Target, the plasmid stabilization system protein ParE from Globicatella sulfidifaciens: MPVQSLILFTRRLEKCKIQISSRAEQDIYEIYSFIISKNNASVIGKRLIEKIQSAIISLEFFPYRHKRLNSAFQFGVEIRIMPVHKYLIFYYIDKTKRIVYIIRVLYHKRDYLDELQIEKR

Starting binder, a nanobody: QVQLQESGGGLVQPGGSLRLSCAASGSNIFLHDMGWYRQVPGKERELVATISFTGDTKFADSARGRFTISRGNAKNTVYLQMNNLKPEDTAVYYCWSRSLFTTGPETWGQGTQVTVSS

Backbone model:
């Protein structure tokens, strides 16, 4: 019974595919490039990339666990925010296709409403 | 989305060498695992070599010791140096790419023909 219950539980954790936009890839590259240009910090940059990758891939399961960006209604999708270290990962979920779309990766102190072209109130 | 274009294929005698290049565009390959596969007509594509974003390499047994894979990130390009070529290396060689941040489909180039014949 415990093994069969674990198998049934695992089947209910529907796995999502992860897709990343070209803009989000460019965001990550710019973050890395900035870090390694400072103090020969290639090890720090590599570790950050690994943390961001691990966090993004973790969205294969339970992608709805992170807060919605309340002011994103103008896109017709629910944009969610996953924090990783000093960065915010912005994504949305297509329920029908079970795909998580990574749209931006931004430093947490940036005006991300401007970066996402969201009107401020 | 990354786009891949192979070059450097051709006709070479047994024991000769060729260097294949894979120029990437549309995205920076630094955040990609890259590689080379080959295909003989009527057979499945088979792995030749891969290189991770950290520079770790893997080779098929048939390629180990004869082939070298490298990346020139500044030129957004991946290279396959093929030495001591044998007739059984004759195939279409495809560049391959996978983003570190996707579980979706890989990207393939159009292929370049390598023919090893006397």
């Amino acid at each position: 019974m415990p093994v069969q219950s674990l198998i049934l539980f695992t089947r209910r954790l529907e796995k999502c595919k992860i897709q990343i936009s070209s803009r989000a890839e460019q965001d990550i590259y710019e973050i890395y490039s900035f870090i390694i240009s400072k103090n020969n910090a290639s090890v720090i940059g590599k570790r950050l990339i690994e943390k961001i990758q691990s966090a993004i891939i973790s969205l294969e399961f339970f992608p709805y666990r992170h807060k919605r960006l309340n002011s994103a209604f103008q896109f017709g999708v629910e944009i969610r925010i996953m924090p990783v270290h000093k960065y915010l990962i912005f994504y949305y979920i297509d329920k029908t296709k079970r795909i998580v779309y990574i749209i931006r990766v931004l430093y947490h102190k940036r005006d991300y409403l401007d970066e996402l072209q969201i009107e401020k109130r | 989305q990354v786009q891949l274009q192979e070059s450097g294929g051709g006709l070479v005698q047994p024991g000769g060498s060729l260097r294949l290049s894979c120029a990437a565009s549309g995205s920076n390959i630094f955040l990609h695992d890259m590689g080379w596969y080959r295909q003989v007509p009527g057979k499945e594509r088979e792995l030749v070599a891969t290189i991770s974003f950290t520079g770790d390499t893997k080779f098929a047994d048939s390629a180990r010791g004869r082939f070298t894979i490298s990346r020139g990130n500044a030129k957004n390009t991946v290279y396959l140096q093929m030495n001591n070529l044998k007739p059984e290396d004759t195939a279409v060689y495809y560049c391959w790419s996978r983003s570190l941040f996707t579980t979706g489909p890989e990207t393939w180039g159009q292929g370049t023909q390598v023919t090893v014949s006397s």

The target site combines a helical face, including Glu25, Tyr29, Lys46, Ile49 and Gln53, with a strand running from Lys17 to Ile20. Numbering is sequential along each chain, without an antibody scheme. All structures and effects here are computed, not measured. Each design edits the template, the best binder so far.

## Design 1: Positions 53 and 103

Problem: Binder Phe53 in CDR2 packs on target Ile49. Thr103 in CDR3 hydrogen-bonds to target Ile18's backbone and touches Ile18, Ile57 and Glu60. What does F53M+T103Y do?

Solution: It underperforms badly in silico, with no reliable pose. Tyrosine may be too bulky beside the strand, though either edit could be responsible.

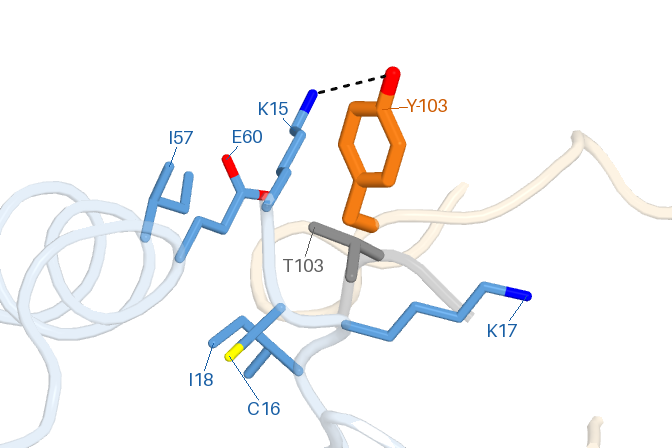
T103Y near target Ile18, Ile57 and Glu60, with the old side chain gray, the new one orange and target residues blue. Throughout, dashed lines are the polar contacts of just the one model drawn; the text follows the consensus of the predictions, so the two can differ.

## Design 2: Position 102

Problem: Binder Thr102 hydrogen-bonds to target Ile18's backbone. How does T102R fare?

Solution: This edit is expected to hurt greatly, leaving the pose uncertain. Long, charged arginine probably fits poorly where compact threonine meets the strand.

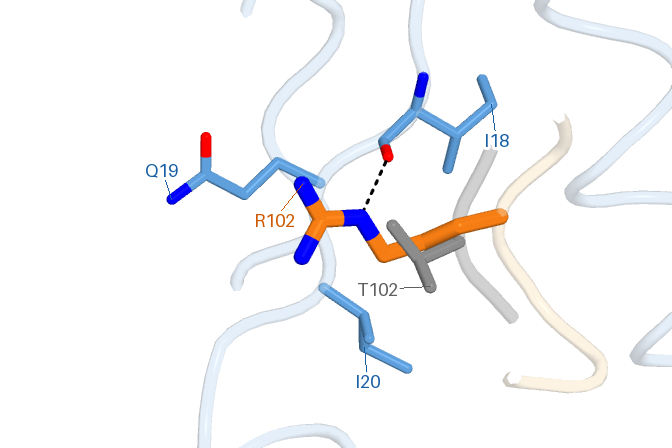
T102R beside target Ile18, Gln19 and Ile20.

## Design 3: Position 99

Problem: In CDR3, binder Ser99 hydrogen-bonds to target Glu25. What follows from S99G?

Solution: The design falls far behind in silico and lacks a dependable pose. Glycine removes the hydroxyl that suits Glu25's carboxylate and may also loosen the loop.

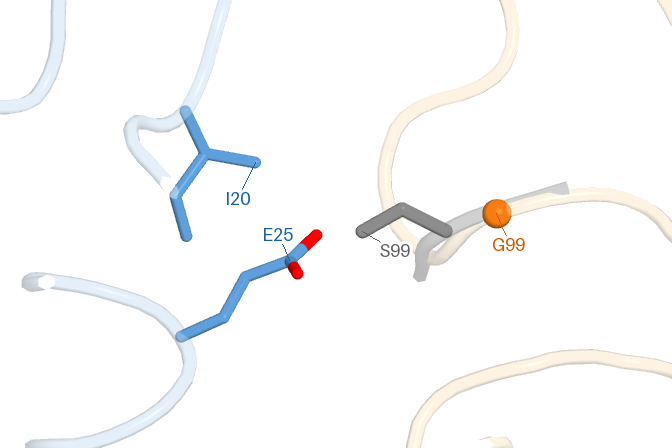
S99G with target Ile20 and Glu25.

## Design 4: Positions 54 and 105

Problem: Binder Thr54 packs on target Lys46, while Pro105 has no steady target contact. How does T54D+P105G compare?

Solution: It outperforms in silico and becomes the template. Binder Asp54 and the unedited Asp56 both form salt bridges with Lys46, while Gly105 stays unengaged. Charge pairing plausibly explains the gain, but neither edit is tested alone.

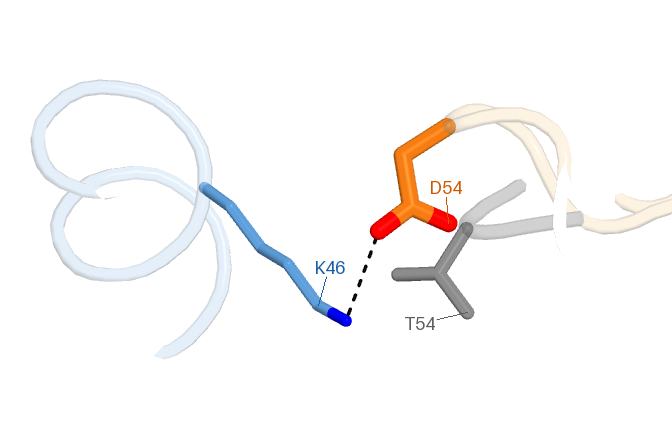
T54D beside target Lys46.

## Design 5: Positions 29 and 31

Problem: In CDR1, binder Ile29 has no steady target contact, and Leu31 rests on target Ile28 and Tyr29. What about I29V+L31F?

Solution: The pair is expected to help, and both edits carry forward. Val29 remains unengaged, but Phe31 additionally reaches target Tyr32 and Ile49, and binder Phe101 now touches Ile49 too. Fuller hydrophobic packing may outweigh the losses in CDR2, which include Asp56's salt bridge and Phe53's contact.

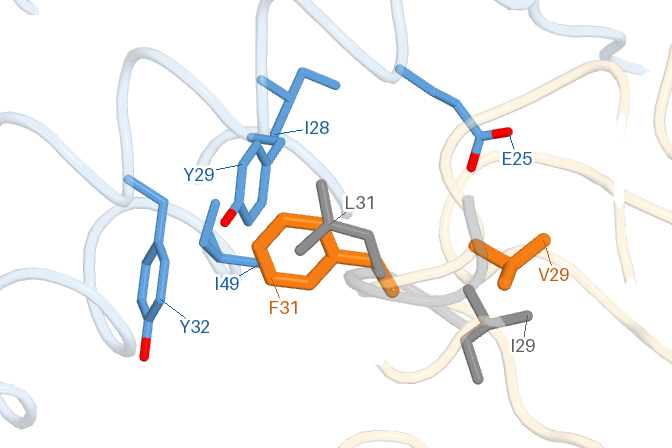
I29V+L31F with target Ile28, Tyr29, Tyr32 and Ile49.

## Design 6: Positions 100 and 101

Problem: Binder Leu100's backbone hydrogen-bonds to target Gln53. Phe101 sits among target Ile20, Ile28, Ile49, Gln53 and Ile56. What does L100R+F101S do?

Solution: It underperforms severely in silico, without a trustworthy pose. Small, polar serine would leave this greasy pocket unfilled, although arginine may contribute.

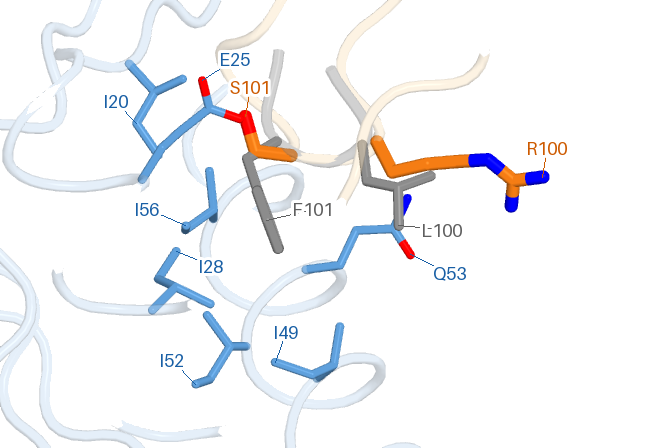
L100R+F101S laid onto the template's pose, near target Ile28, Gln53 and Ile56.

## Design 7: Positions 31 and 102

Problem: Binder Phe31 covers target Ile28, Tyr29, Tyr32 and Ile49, and Thr102 bonds to target Ile18's backbone. How does F31I+T102W fare?

Solution: The edits are expected to hurt sharply, and no convincing pose emerges. Isoleucine may cover less of the helical face, while tryptophan may crowd the strand.

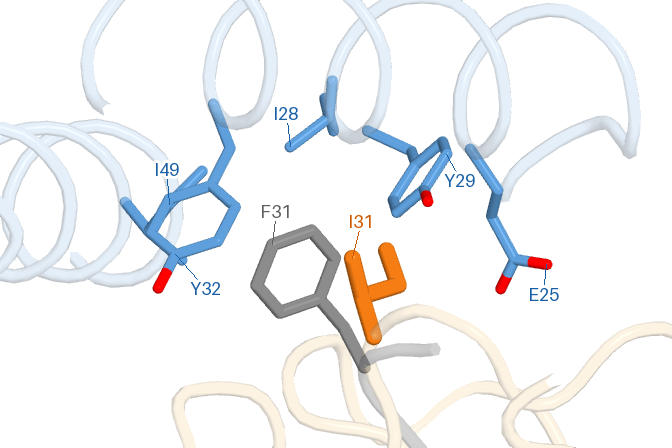
F31I with target Ile28, Tyr29, Tyr32 and Ile49.

## Design 8: Position 27

Problem: Binder Ser27 touches target Ser22 and hydrogen-bonds to Glu25. What is the effect of S27L?

Solution: It underperforms in silico. Leu27 only grazes those residues, and binder Asn28 loses its hydrogen bond to target Gln26. This polar spot seems to favor a small hydrogen-bond donor.

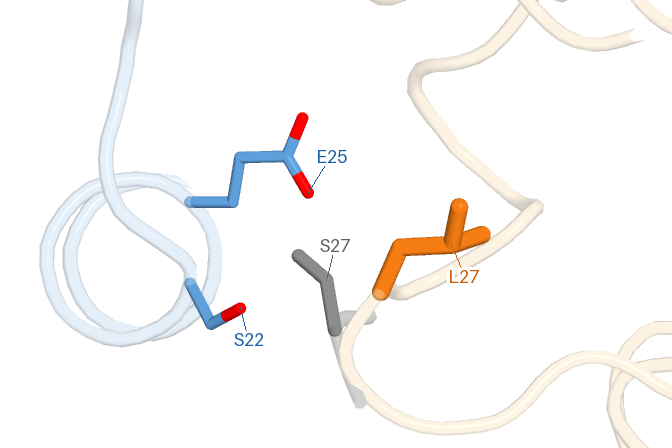
S27L beside target Ser22 and Glu25.

## Design 9: Positions 100 and 101

Problem: Binder Leu100 bonds through its backbone to target Gln53, and Phe101 occupies the isoleucine-lined pocket. What follows from L100T+F101W?

Solution: This design trails far behind in silico. Thr100 keeps the backbone bond, and Trp101 adds contacts with target Glu25 and Ile52. However, binder Ser99 loses its bond to Glu25, and Thr103 loses packing and a hydrogen bond at target Ile18. The larger ring may displace its neighbors.

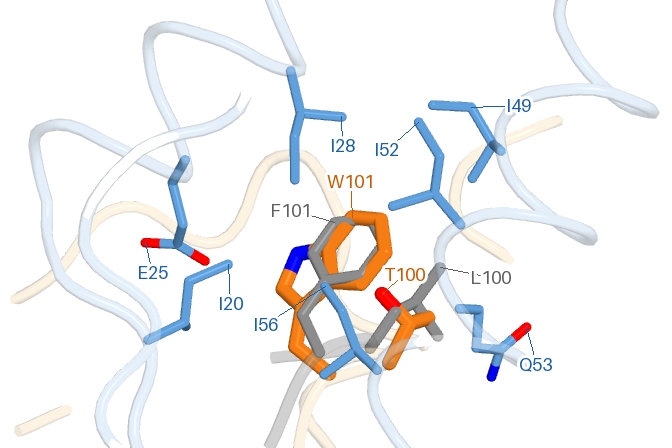
L100T+F101W among target Ile20, Glu25, Ile52 and Gln53.

## Design 10: Positions 27 and 101

Problem: Binder Ser27 bonds to target Glu25, and Phe101 packs in the target's pocket. How does S27L+F101V compare?

Solution: It is expected to hurt considerably, and the pose is unreliable. S27L alone costs less, suggesting that valine adds to the damage by underfilling the pocket.

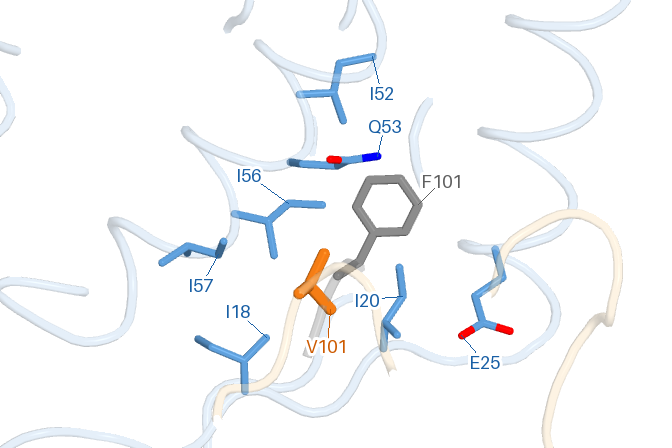
F101V near target Ile20, Gln53 and Ile56.

## Design 11: Positions 28 and 100

Problem: Binder Asn28 hydrogen-bonds to target Gln26 and touches Tyr29. Leu100's backbone bonds to target Gln53. What does N28T+L100H do?

Solution: It roughly ties in silico, so the template stays. Thr28 packs on target Glu25 instead, while His100 keeps the backbone bond and adds a hydrogen bond to target Glu50. Gains and losses may cancel.

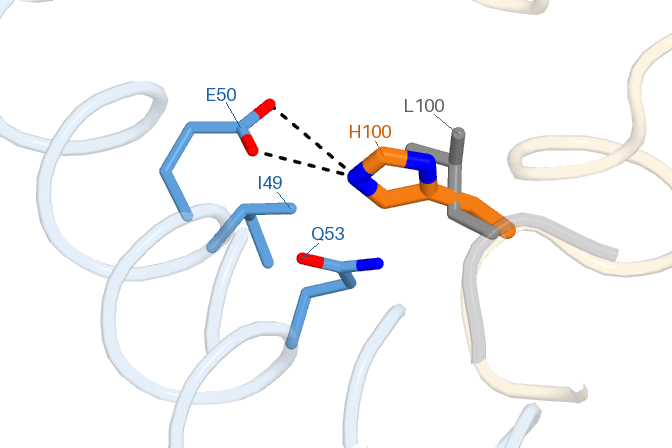
L100H with target Ile49, Glu50 and Gln53.

## Design 12: Positions 26 and 101

Problem: Binder Gly26 lightly brushes target Ser22, and Phe101 lies in the hydrophobic pocket. What about G26K+F101I?

Solution: The pair underperforms heavily in silico, giving no credible pose. Branched isoleucine probably cannot substitute for a flat ring, though lysine could also disturb CDR1.

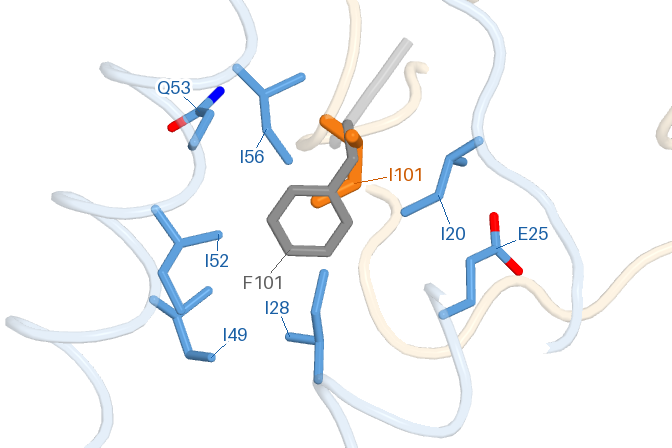
F101I among target Ile20, Ile28, Ile49 and Ile56.

## Design 13: Positions 30 and 100

Problem: Binder Phe30 packs on target Tyr29 and Tyr32, and Leu100's backbone bonds to target Gln53. How does F30G+L100Y fare?

Solution: Little change is expected, and neither edit is kept. Gly30 gives up the aromatic contacts, while Tyr100 retains the backbone bond and packs on target Ile49 and Gln53, perhaps compensating.

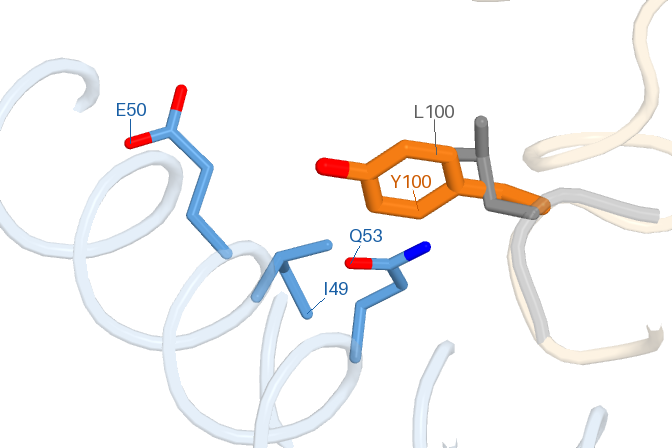
L100Y with target Ile49, Glu50 and Gln53.

## Design 14: Position 30

Problem: Binder Phe30 lies against target Tyr29 and Tyr32. What is the effect of F30Y?

Solution: It outperforms in silico and becomes the template. Tyr30 keeps the same partners, and binder Gly26 gains a backbone hydrogen bond to target Ser22. CDR1 may settle differently, but the contacts reveal no direct role for the added hydroxyl.

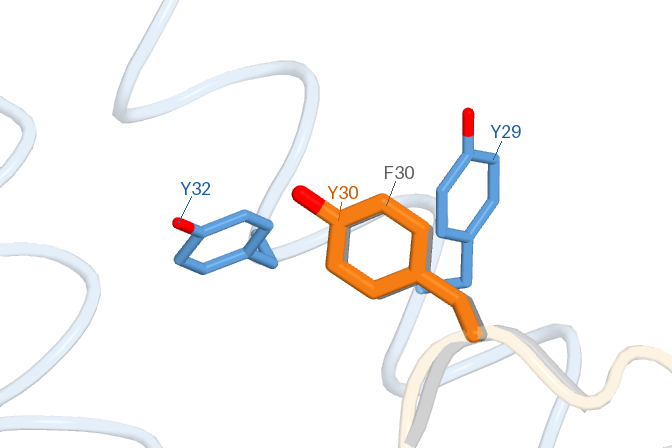
F30Y beside target Tyr29 and Tyr32.

## Design 15: Positions 101 and 103

Problem: Binder Phe101 occupies the pocket, while Thr103 hydrogen-bonds to target Ile18 and Glu60. What follows from F101L+T103M?

Solution: These edits are expected to hurt greatly, and the pose is in doubt. Both new residues are hydrophobic, but leucine lacks the ring and methionine lacks the hydroxyl; either loss could matter.

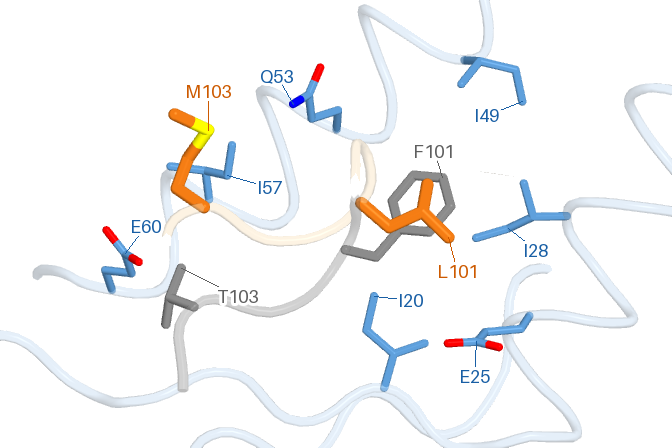
F101L+T103M with target Ile20, Ile28, Ile57 and Glu60.

## Design 16: Positions 26 and 103

Problem: Binder Gly26's backbone bonds to target Ser22, and Thr103 pairs with the target strand at Ile18. How does G26Q+T103Y compare?

Solution: It underperforms by a wide margin in silico. Gln26 makes no steady contact, Tyr103 touches target Lys15 instead, and binder Ser27 and Asn28 lose their hydrogen bonds. CDR2 gains some packing, apparently too little to offset losses at both edited sites.

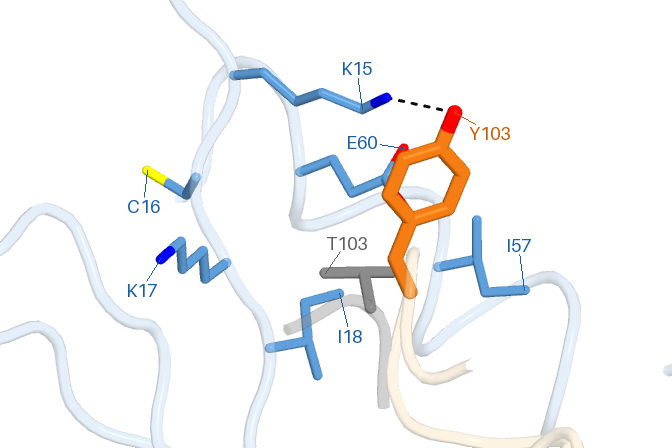
T103Y near target Lys15, Ile18 and Glu60.

## What the target favors

Design 14 is the overall best, carrying I29V+F30Y+L31F+T54D+P105G. It far outperforms the starting binder in silico, with a confidently predicted interface.

Final sequence: QVQLQESGGGLVQPGGSLRLSCAASGSNVYFHDMGWYRQVPGKERELVATISFDGDTKFADSARGRFTISRGNAKNTVYLQMNNLKPEDTAVYYCWSRSLFTTGGETWGQGTQVTVSS

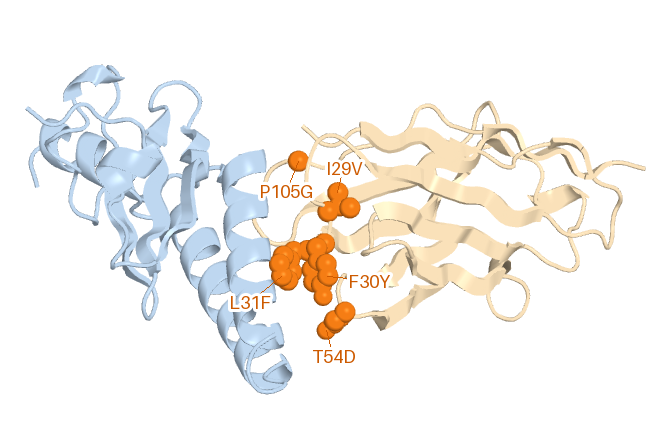
The final complex, with the target pale blue, the binder pale orange and the changed side chains as orange spheres.

The predictions favor binder Phe101 in the target's isoleucine-lined pocket. Every design replacing it does far worse, although each includes another edit. They also favor aromatic Tyr30 and Phe31 against target Tyr29 and Tyr32, and acidic Asp54 opposite target Lys46.

Polar contacts surround this core. Binder Ser27, His32 and Ser99 hydrogen-bond to target Glu25, and Gly26's backbone bonds to target Ser22. Compact threonines suit the strand: in the final model, binder Thr102 packs on target Gln19 and Ile20, while Thr103 bonds to Ile18 and Glu60. Binder position 100 looks more tolerant, probably because its bond to target Gln53 uses the backbone.

The predictions argue against resizing the side chain at binder position 101, removing the hydroxyl at 27 or 99, or adding bulk at 102 or 103.